User: How can an antibody grip a site that mixes greasy side chains and prolines with exposed backbone and charges of both signs? The target is a lipoyl-binding domain-containing protein from a Planctomycetaceae bacterium.

Target sequence: MTAPIRLPEIGAGQATLSVSCWLVDTGELVDLGDRVVELVTASSTFDVPAPVAGRLSRIDKPLDADVAVGDILGWIEPEPGT

Starting Fv: VH: EVQLVESGGGLIQPGGSLRLSCAASGFTLRRYDMSWVRQAPGKGLEWVSVIIIGGFTFYADSVKGRFTISRDNSKNTLYLQMSSLRAEDTAVYYCARTLYFAFDYWGQGTMVTVSS VL: DIQMTQSPFTLSASVGDRVTITCRASQSVLDFLNWYQQKPGKAPKLLIYAADNLQSGVPSRFSGSESGTDFTLTISSLQPEDFATYYCQQTLYYPHTFGQGTKVEIK

Backbone model:
């Protein structure tokens, strides 16, 4: 079962957030809490962590995409034994 | 092993100031969002404040302007500077570490009593 | 601020009972909902994060579920060590508000 990487409020206030880079590639393994994507405002950077251990299966918000609270940024396919 | 140890609580008069400390071990404090949560005697949990990885801070309305969260990365220690204390600030104060927006480790708490 | 309303406030149950505690958010919190257990004189302990993910080391008799803005913590067969107070918490928006708690007591 795939798990969404969802964006909660991270403290950017009203500033526009966008994807500056994905810290892992599609197909790579991550652990719970690993940072998977970096978001930016004009003045600040923020990282979003993995919700579960598994393999990054899909990126929904690519480089430069604007993002908002509640958006799905990508998906993880959970894998046992990490 | 991850540990959080709060200290600095005590009895203080209304209007007074107090600084709480939370010594972290087993992890690098600045790599996590860190929060203070309080619990008045016989009452529920109330979120107080957070310092996020980038150093931004947020506060509950009930403490905004009176409390300041901070950290000293060289000592791996989180702080809560409290001023203009009121009777309703009487509580056990916990520090907590965040993993995926949940508080996965908590300290034992330190008691702050504000009374005349 | 997002209000988190737990019910019941107090619950009396016997060992072996199936226990259900609910938490309602005043607006959508997606799956950003955690459950904690607290025993008297102790710090809270994380049970469930992201609505239905069991924290490492927590017994499998604990489970979480969601339907819209309603969240449920279930203990499938209550054990003596489960008599405690349970809190939900939302973390979609600051402030990260807690419910008022549900105390589970011996019947």
């Amino acid at each position: 079962m795939t798990a969404p990487i969802r964006l909660p409020e991270i403290g950017a206030g009203q500033a526009t957030l966008s994807v500056s880079c994905w810290l892992v590639d599609t197909g790579e393994l991550v652990d719970l809490g690993d940072r998977v994507v970096e978001l930016v405002t004009a003045s600040s950077t923020f990282d979003v962590p993995a919700p579960v251990a598994g393999r990054l299966s899909r990126i929904d918000k690519p480089l430069d995409a604007d993002v908002a609270v509640g958006d799905i940024l990508g998906w993880i396919e959970p894998e046992p034994g990490t | 092993e991850v540990q959080l140890v709060e200290s600095g609580g005590g009895l203080i008069q209304p209007g007074g100031s107090l600084r709480l400390s939370c010594a972290a071990s087993g992890f690098t404090l600045r790599r996590y969002d860190m929060s203070w949560v309080r619990q008045a005697p016989g009452k529920g949990l109330e979120w107080v404040s957070v310092i996020i990885i980038g150093g931004f801070t947020f506060y509950a309305d009930s403490v905004k302007g009176r409390f300041t969260i901070s950290r000293d990365n060289s000592k791996n220690t989180l702080y809560l500077q409290m001023s203009s204390l009121r009777a309703e600030d009487t509580a056990v104060y916990y520090c907590a570490r965040t993993l995926y927006f949940a508080f996965d480790y908590w300290g034992q708490g330190t008691m702050v009593t504000v009374s005349s | 601020d997002i209000q988190m309303t737990q019910s019941p406030f107090t619950l009396s149950a016997s060992v072996g009972d199936r226990v259900t505690i609910t938490c309602r958010a005043s607006q959508s919190v997606l799956d950003f909902l955690n459950w904690y257990q607290q025993k008297p004189g102790k710090a809270p302990k994380l049970l469930i994060y992201a609505a239905d993910n069991l924290q490492s080391g927590v017994p499998s008799r604990f489970s979480g579920s969601e339907s819209g803005t309603d969240f449920t913590l279930t203990i499938s067969s209550l054990q003596p060590e489960d008599f405690a107070t349970y809190y939900c918490q939302q973390t979609l928006y600051y402030p990260h508000t807690f419910g008022q708690g549900t105390k589970v007591e011996i019947k």

Model: It has to cover nonpolar surface without stranding polar groups. The structures and outcomes here are all computed, and none comes from an experiment. H: and L: mark the antibody's heavy and light chains, target residues have no prefix, and numbering is sequential along each chain.

User: H:Phe58 rests on Gly11, and L:Asn53 grazes Val52. Do H:F58I and L:N53D together hurt or help binding?

Model: They hurt predicted binding badly, leaving no reliable pose. A flat ring may suit glycine better than a branched chain does, but neither edit is tested alone.

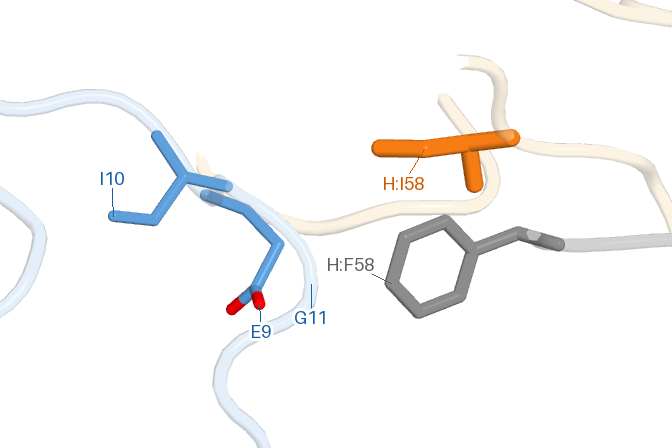
H:F58I near Glu9, Ile10 and Gly11, with the old side chain gray, the new one orange and target residues blue. These views use one predicted model apiece and draw its polar contacts as dashes; a bond that most other predictions lack is treated as absent in the text.

User: In CDR-H2, H:Ile52 contacts Phe46, while H:Ile53 has no steady partner. Do H:I52L and H:I53D push affinity up or down?

Model: Up, in the prediction, making this candidate the best design so far. H:Leu52 only brushes Ile10 and Phe46, while H:Asp53 forms a salt bridge with Arg35. That pairing plausibly helps, though the edits share the credit.

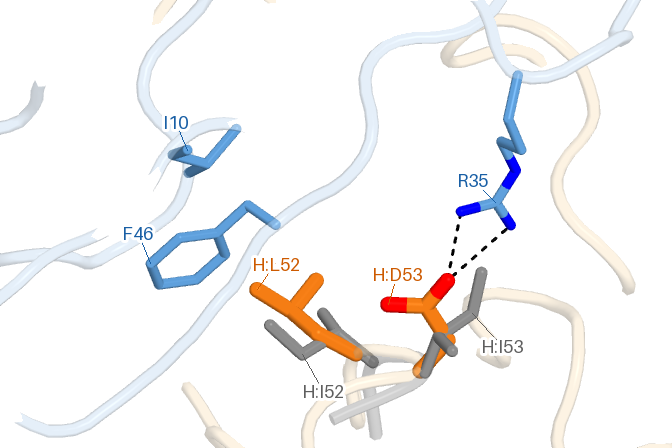
H:I52L and H:I53D with Ile10, Arg35 and Phe46.

User: L:Leu30 lies against Gly70. How would you characterise L:L30R?

Model: Very unfavourable: modelled binding suffers, and no convincing pose emerges. A long, charged side chain probably fits this contact poorly.

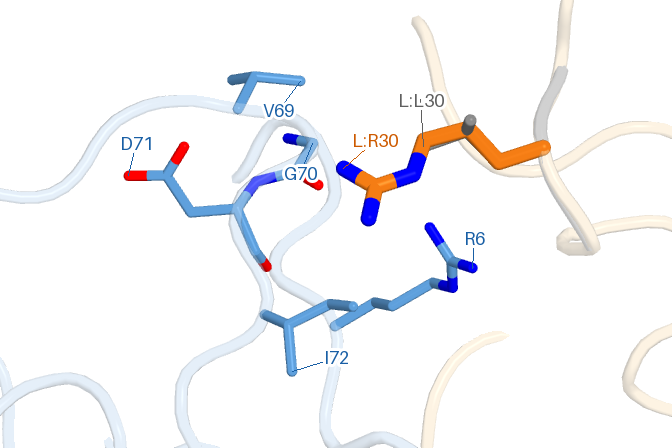
L:L30R overlaid on the earlier pose, near Arg6, Val69, Gly70 and Asp71.

User: H:Phe56 covers Ser44 and Phe46. Is binding preserved, improved or reduced after H:F56L?

Model: Improved, as computed, so the edit stays. H:Leu56 keeps only Ser44, but H:Phe101 now reaches Phe46 and L:Tyr94 reaches Gly11. The smaller residue may let the interface settle, although H:Asp53 comes close to the like-charged Asp47.

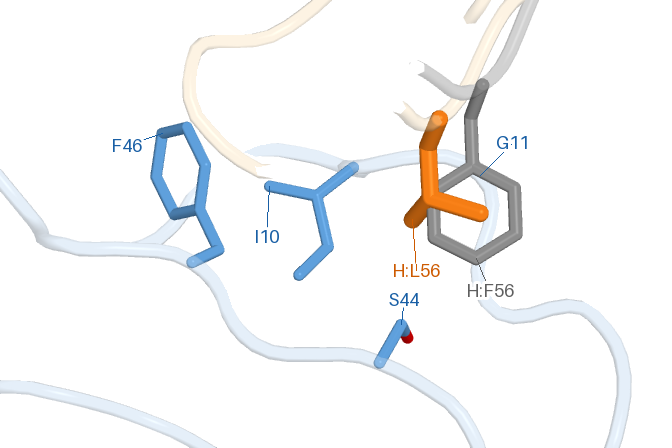
H:F56L with Ile10, Gly11, Ser44 and Phe46.

User: Evaluate H:D53V with L:L30R, replacing the aspartate near Arg35 and Asp47 and the leucine on Gly70.

Model: Predicted affinity drops sharply, with no dependable pose. Valine cannot form the salt bridge, but L:L30R alone already does comparable damage.

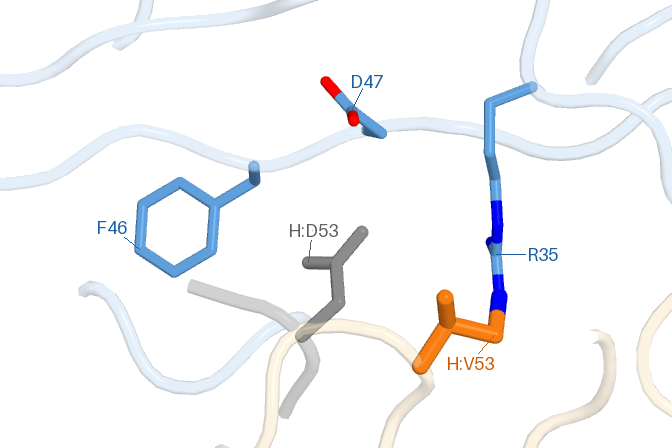
H:D53V with Arg35, Phe46 and Asp47.

User: L:Tyr94 lies along Glu9, Ile10 and Gly11, and its backbone hydrogen-bonds to Glu9. What does L:Y94E do to the interaction?

Model: It loosens the modelled interaction greatly, and the pose becomes uncertain. Losing the ring while placing an acid beside Glu9 is the likely reason.

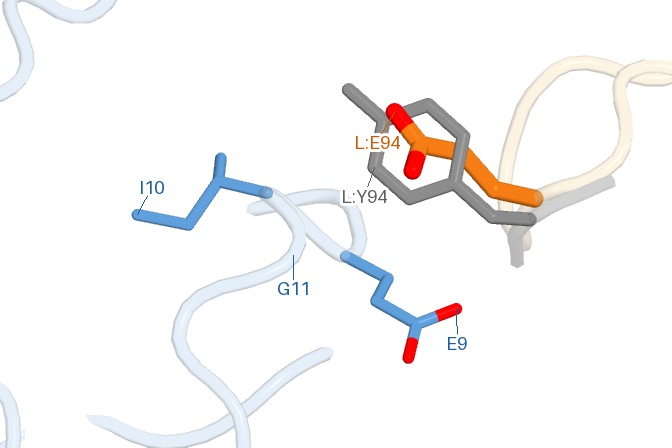
L:Y94E with Glu9, Ile10 and Gly11.

User: H:Phe101 contacts Pro8, Phe46 and Pro49. Does H:F101P hurt or help alongside H:D53V at the Arg35 salt bridge?

Model: The pair hurts predicted binding severely and yields no trustworthy pose. A charge and an aromatic ring disappear together, so either could be responsible.

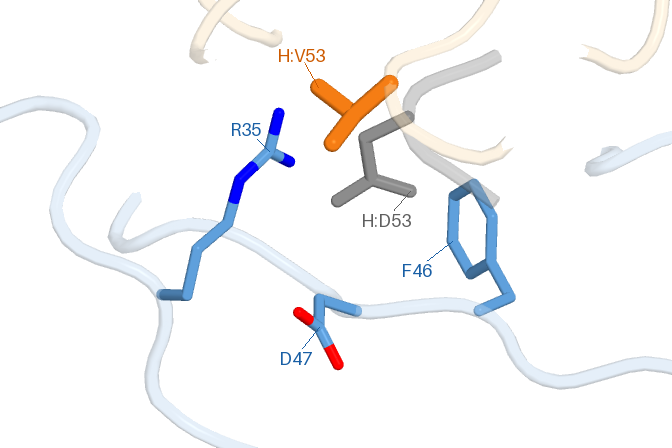
H:D53V beside Arg35, Phe46 and Asp47.

User: H:Leu99 touches Leu32 and Gly33. Does affinity go up or down with H:L99I plus L:Y94E, at the tyrosine along Glu9 to Gly11?

Model: Far down, by the prediction, without a settled pose. L:Y94E could account for that unaided, so the isoleucine's effect remains unknown.

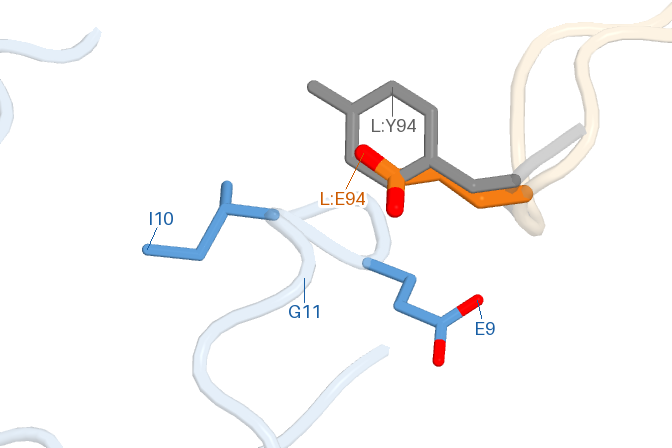
L:Y94E beside Glu9, Ile10 and Gly11.

User: L:Asp31 skims Arg6, and L:Thr91 skims Pro8. Characterise L:D31G with L:T91V.

Model: Unfavourable for predicted binding. L:Gly31 has no steady contact, and L:Val91 still only skims Pro8. Elsewhere, H:Leu52 loses its packing on Ile10, H:Leu56 on Ser44 and L:Tyr94 on Gly11. This suggests a wider shift, though either edit could cause it.

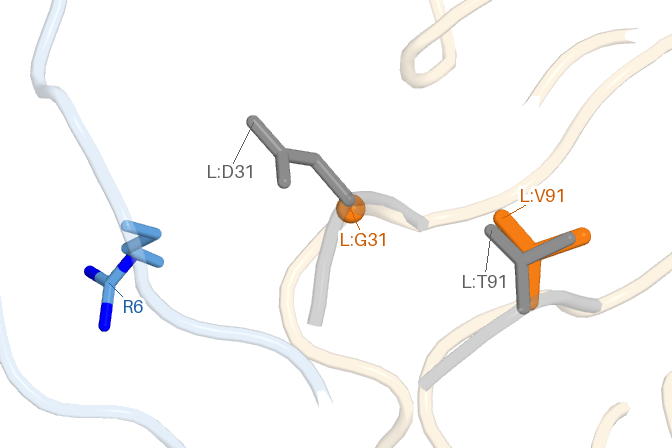
L:T91V and L:D31G, with Arg6.

User: Is binding preserved, improved or reduced by H:F101P alone, replacing the ring on Pro8, Phe46 and Pro49?

Model: Greatly reduced in the model, with no credible pose. Proline probably cannot span that nonpolar patch, and it may also distort CDR-H3.

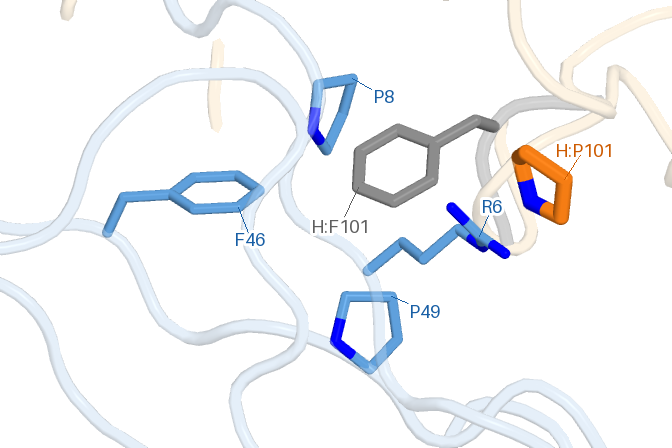
H:F101P overlaid on the earlier pose, with Arg6, Pro8, Phe46 and Pro49.

User: H:Tyr32 lightly touches Arg35, and H:Leu99 sits on Leu32 and Gly33. Evaluate H:Y32W with H:L99M.

Model: Predicted affinity increases, and both edits enter the best design so far. H:Trp32 still only grazes Arg35, H:Met99 rests on Leu32, and H:Tyr100 gains a hydrogen bond to the Arg6 backbone. Flexible methionine might let CDR-H3 seat better, but the contacts do not reveal which edit matters.

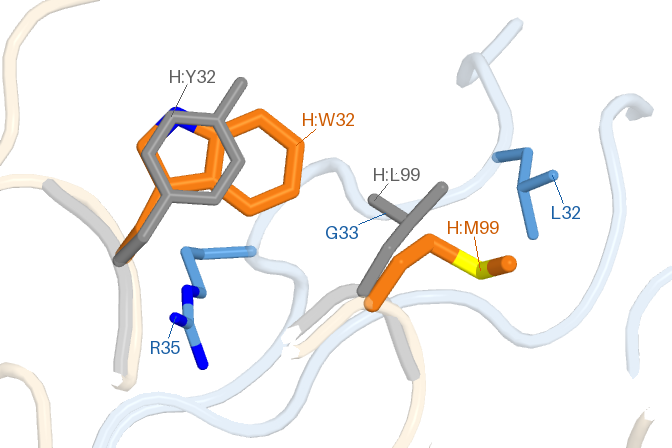
H:L99M and H:Y32W with Leu32, Gly33 and Arg35.

User: H:Leu52 now nestles against Ile10 and Phe46. What does H:L52I do?

Model: It loosens the predicted interaction. H:Ile52 keeps Phe46 but loses Ile10. Although H:Leu56 gains Phe46, both H:Asp33 and H:Asp53 lose their salt bridges with Arg35. Branching nearer the backbone may shift the loop enough to disturb those pairs.

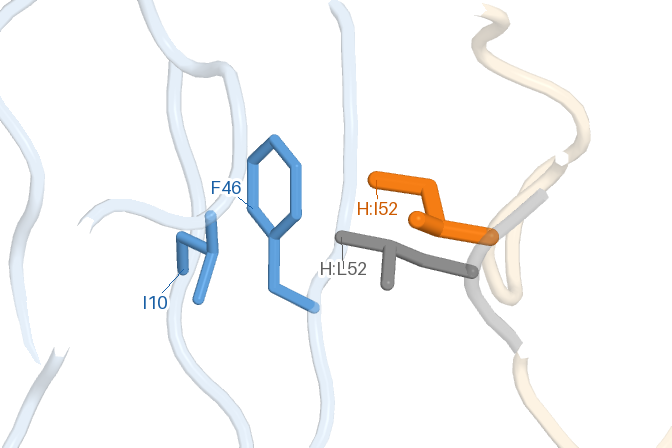
H:L52I with Ile10 and Phe46.

User: Framework residue L:Tyr49 contacts Leu32 and hydrogen-bonds to the Pro51 backbone, while L:Tyr94 lines Glu9 to Gly11. Do L:Y49D and L:Y94T hurt or help?

Model: They hurt computed binding heavily, and no pose is well supported. Both replace a broad ring with a short polar group, probably sacrificing packing, but their effects cannot be separated.

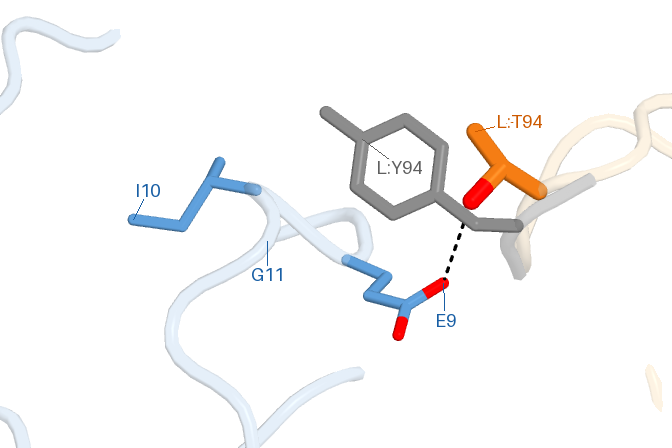
L:Y94T with Glu9, Ile10 and Gly11.

User: H:Asp53 pairs with Arg35 and hydrogen-bonds to the Asp47 backbone. L:Leu92 touches Pro8 and Val69 and makes a backbone-to-backbone hydrogen bond with Glu9. Up or down for H:D53K with L:L92W?

Model: Steeply down, as modelled, with the pose left in doubt. Lysine could repel Arg35, and tryptophan could crowd its neighbours, but neither is isolated.

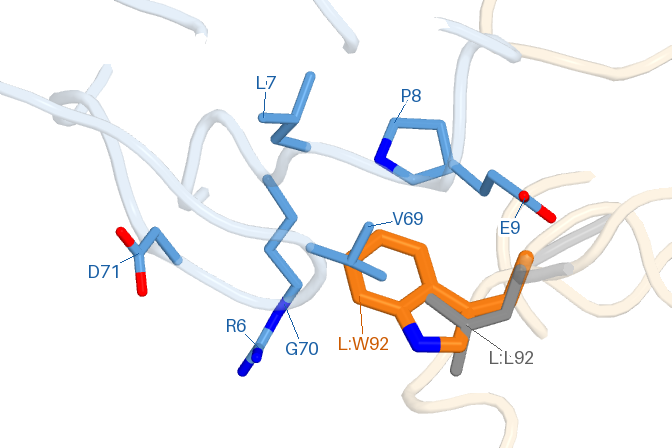
L:L92W overlaid on the earlier pose, near Pro8, Glu9, Val69 and Gly70.

User: Characterise H:D53I alone, at that same contact with Arg35 and Asp47.

Model: Strongly unfavourable for predicted binding. H:Ile53 merely brushes Arg35, and H:Asp33 loses its salt bridge too. H:Leu52 slips off Ile10, and H:Leu56 trades Ser44 for Phe46. The aspartate seems to anchor this region, outweighing any repulsion from Asp47.

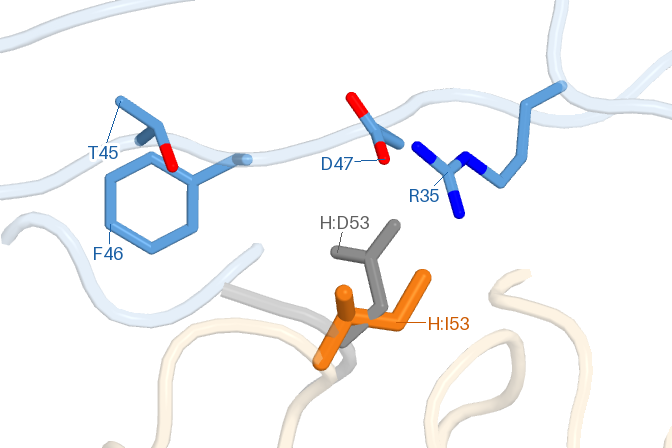
H:D53I with Arg35, Thr45, Phe46 and Asp47.

User: Which design comes out best overall?

Model: The one carrying H:Y32W, H:I52L, H:I53D, H:F56L and H:L99M, with the light chain unchanged. Its predicted binding is far better than the starting design's, though confidence in the interface is only moderate.

Final Fv: VH: EVQLVESGGGLIQPGGSLRLSCAASGFTLRRWDMSWVRQAPGKGLEWVSVILDGGLTFYADSVKGRFTISRDNSKNTLYLQMSSLRAEDTAVYYCARTMYFAFDYWGQGTMVTVSS VL: DIQMTQSPFTLSASVGDRVTITCRASQSVLDFLNWYQQKPGKAPKLLIYAADNLQSGVPSRFSGSESGTDFTLTISSLQPEDFATYYCQQTLYYPHTFGQGTKVEIK

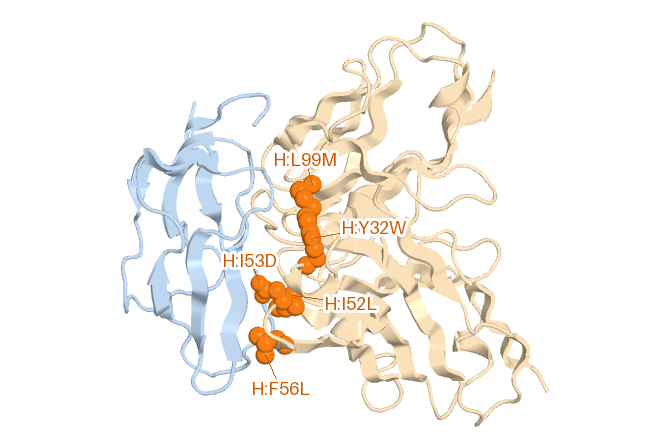
The final complex, with the target pale blue, the binder pale orange and side chains that differ from the start as orange spheres.

User: What does this target want from a binder?

Model: The predictions favour acidic partners for Arg35, supplied by H:Asp53 and H:Asp33, beside closely fitted nonpolar contacts. Leucine is preferred to isoleucine at H:52 and to phenylalanine at H:56. H:Phe101 covers Pro8, Phe46 and Pro49, L:Tyr94 lines Glu9 to Gly11, and L:Leu30 meets Gly70.

H:Phe58, H:Met99, H:Tyr100, L:Phe32, L:Tyr49, L:Leu92 and L:Tyr93 add packing and some hydrogen bonds to the target's backbone, though none is tested individually. The predictions argue against removing the acid at H:53, or placing proline at H:101, arginine at L:30 or glutamate at L:94.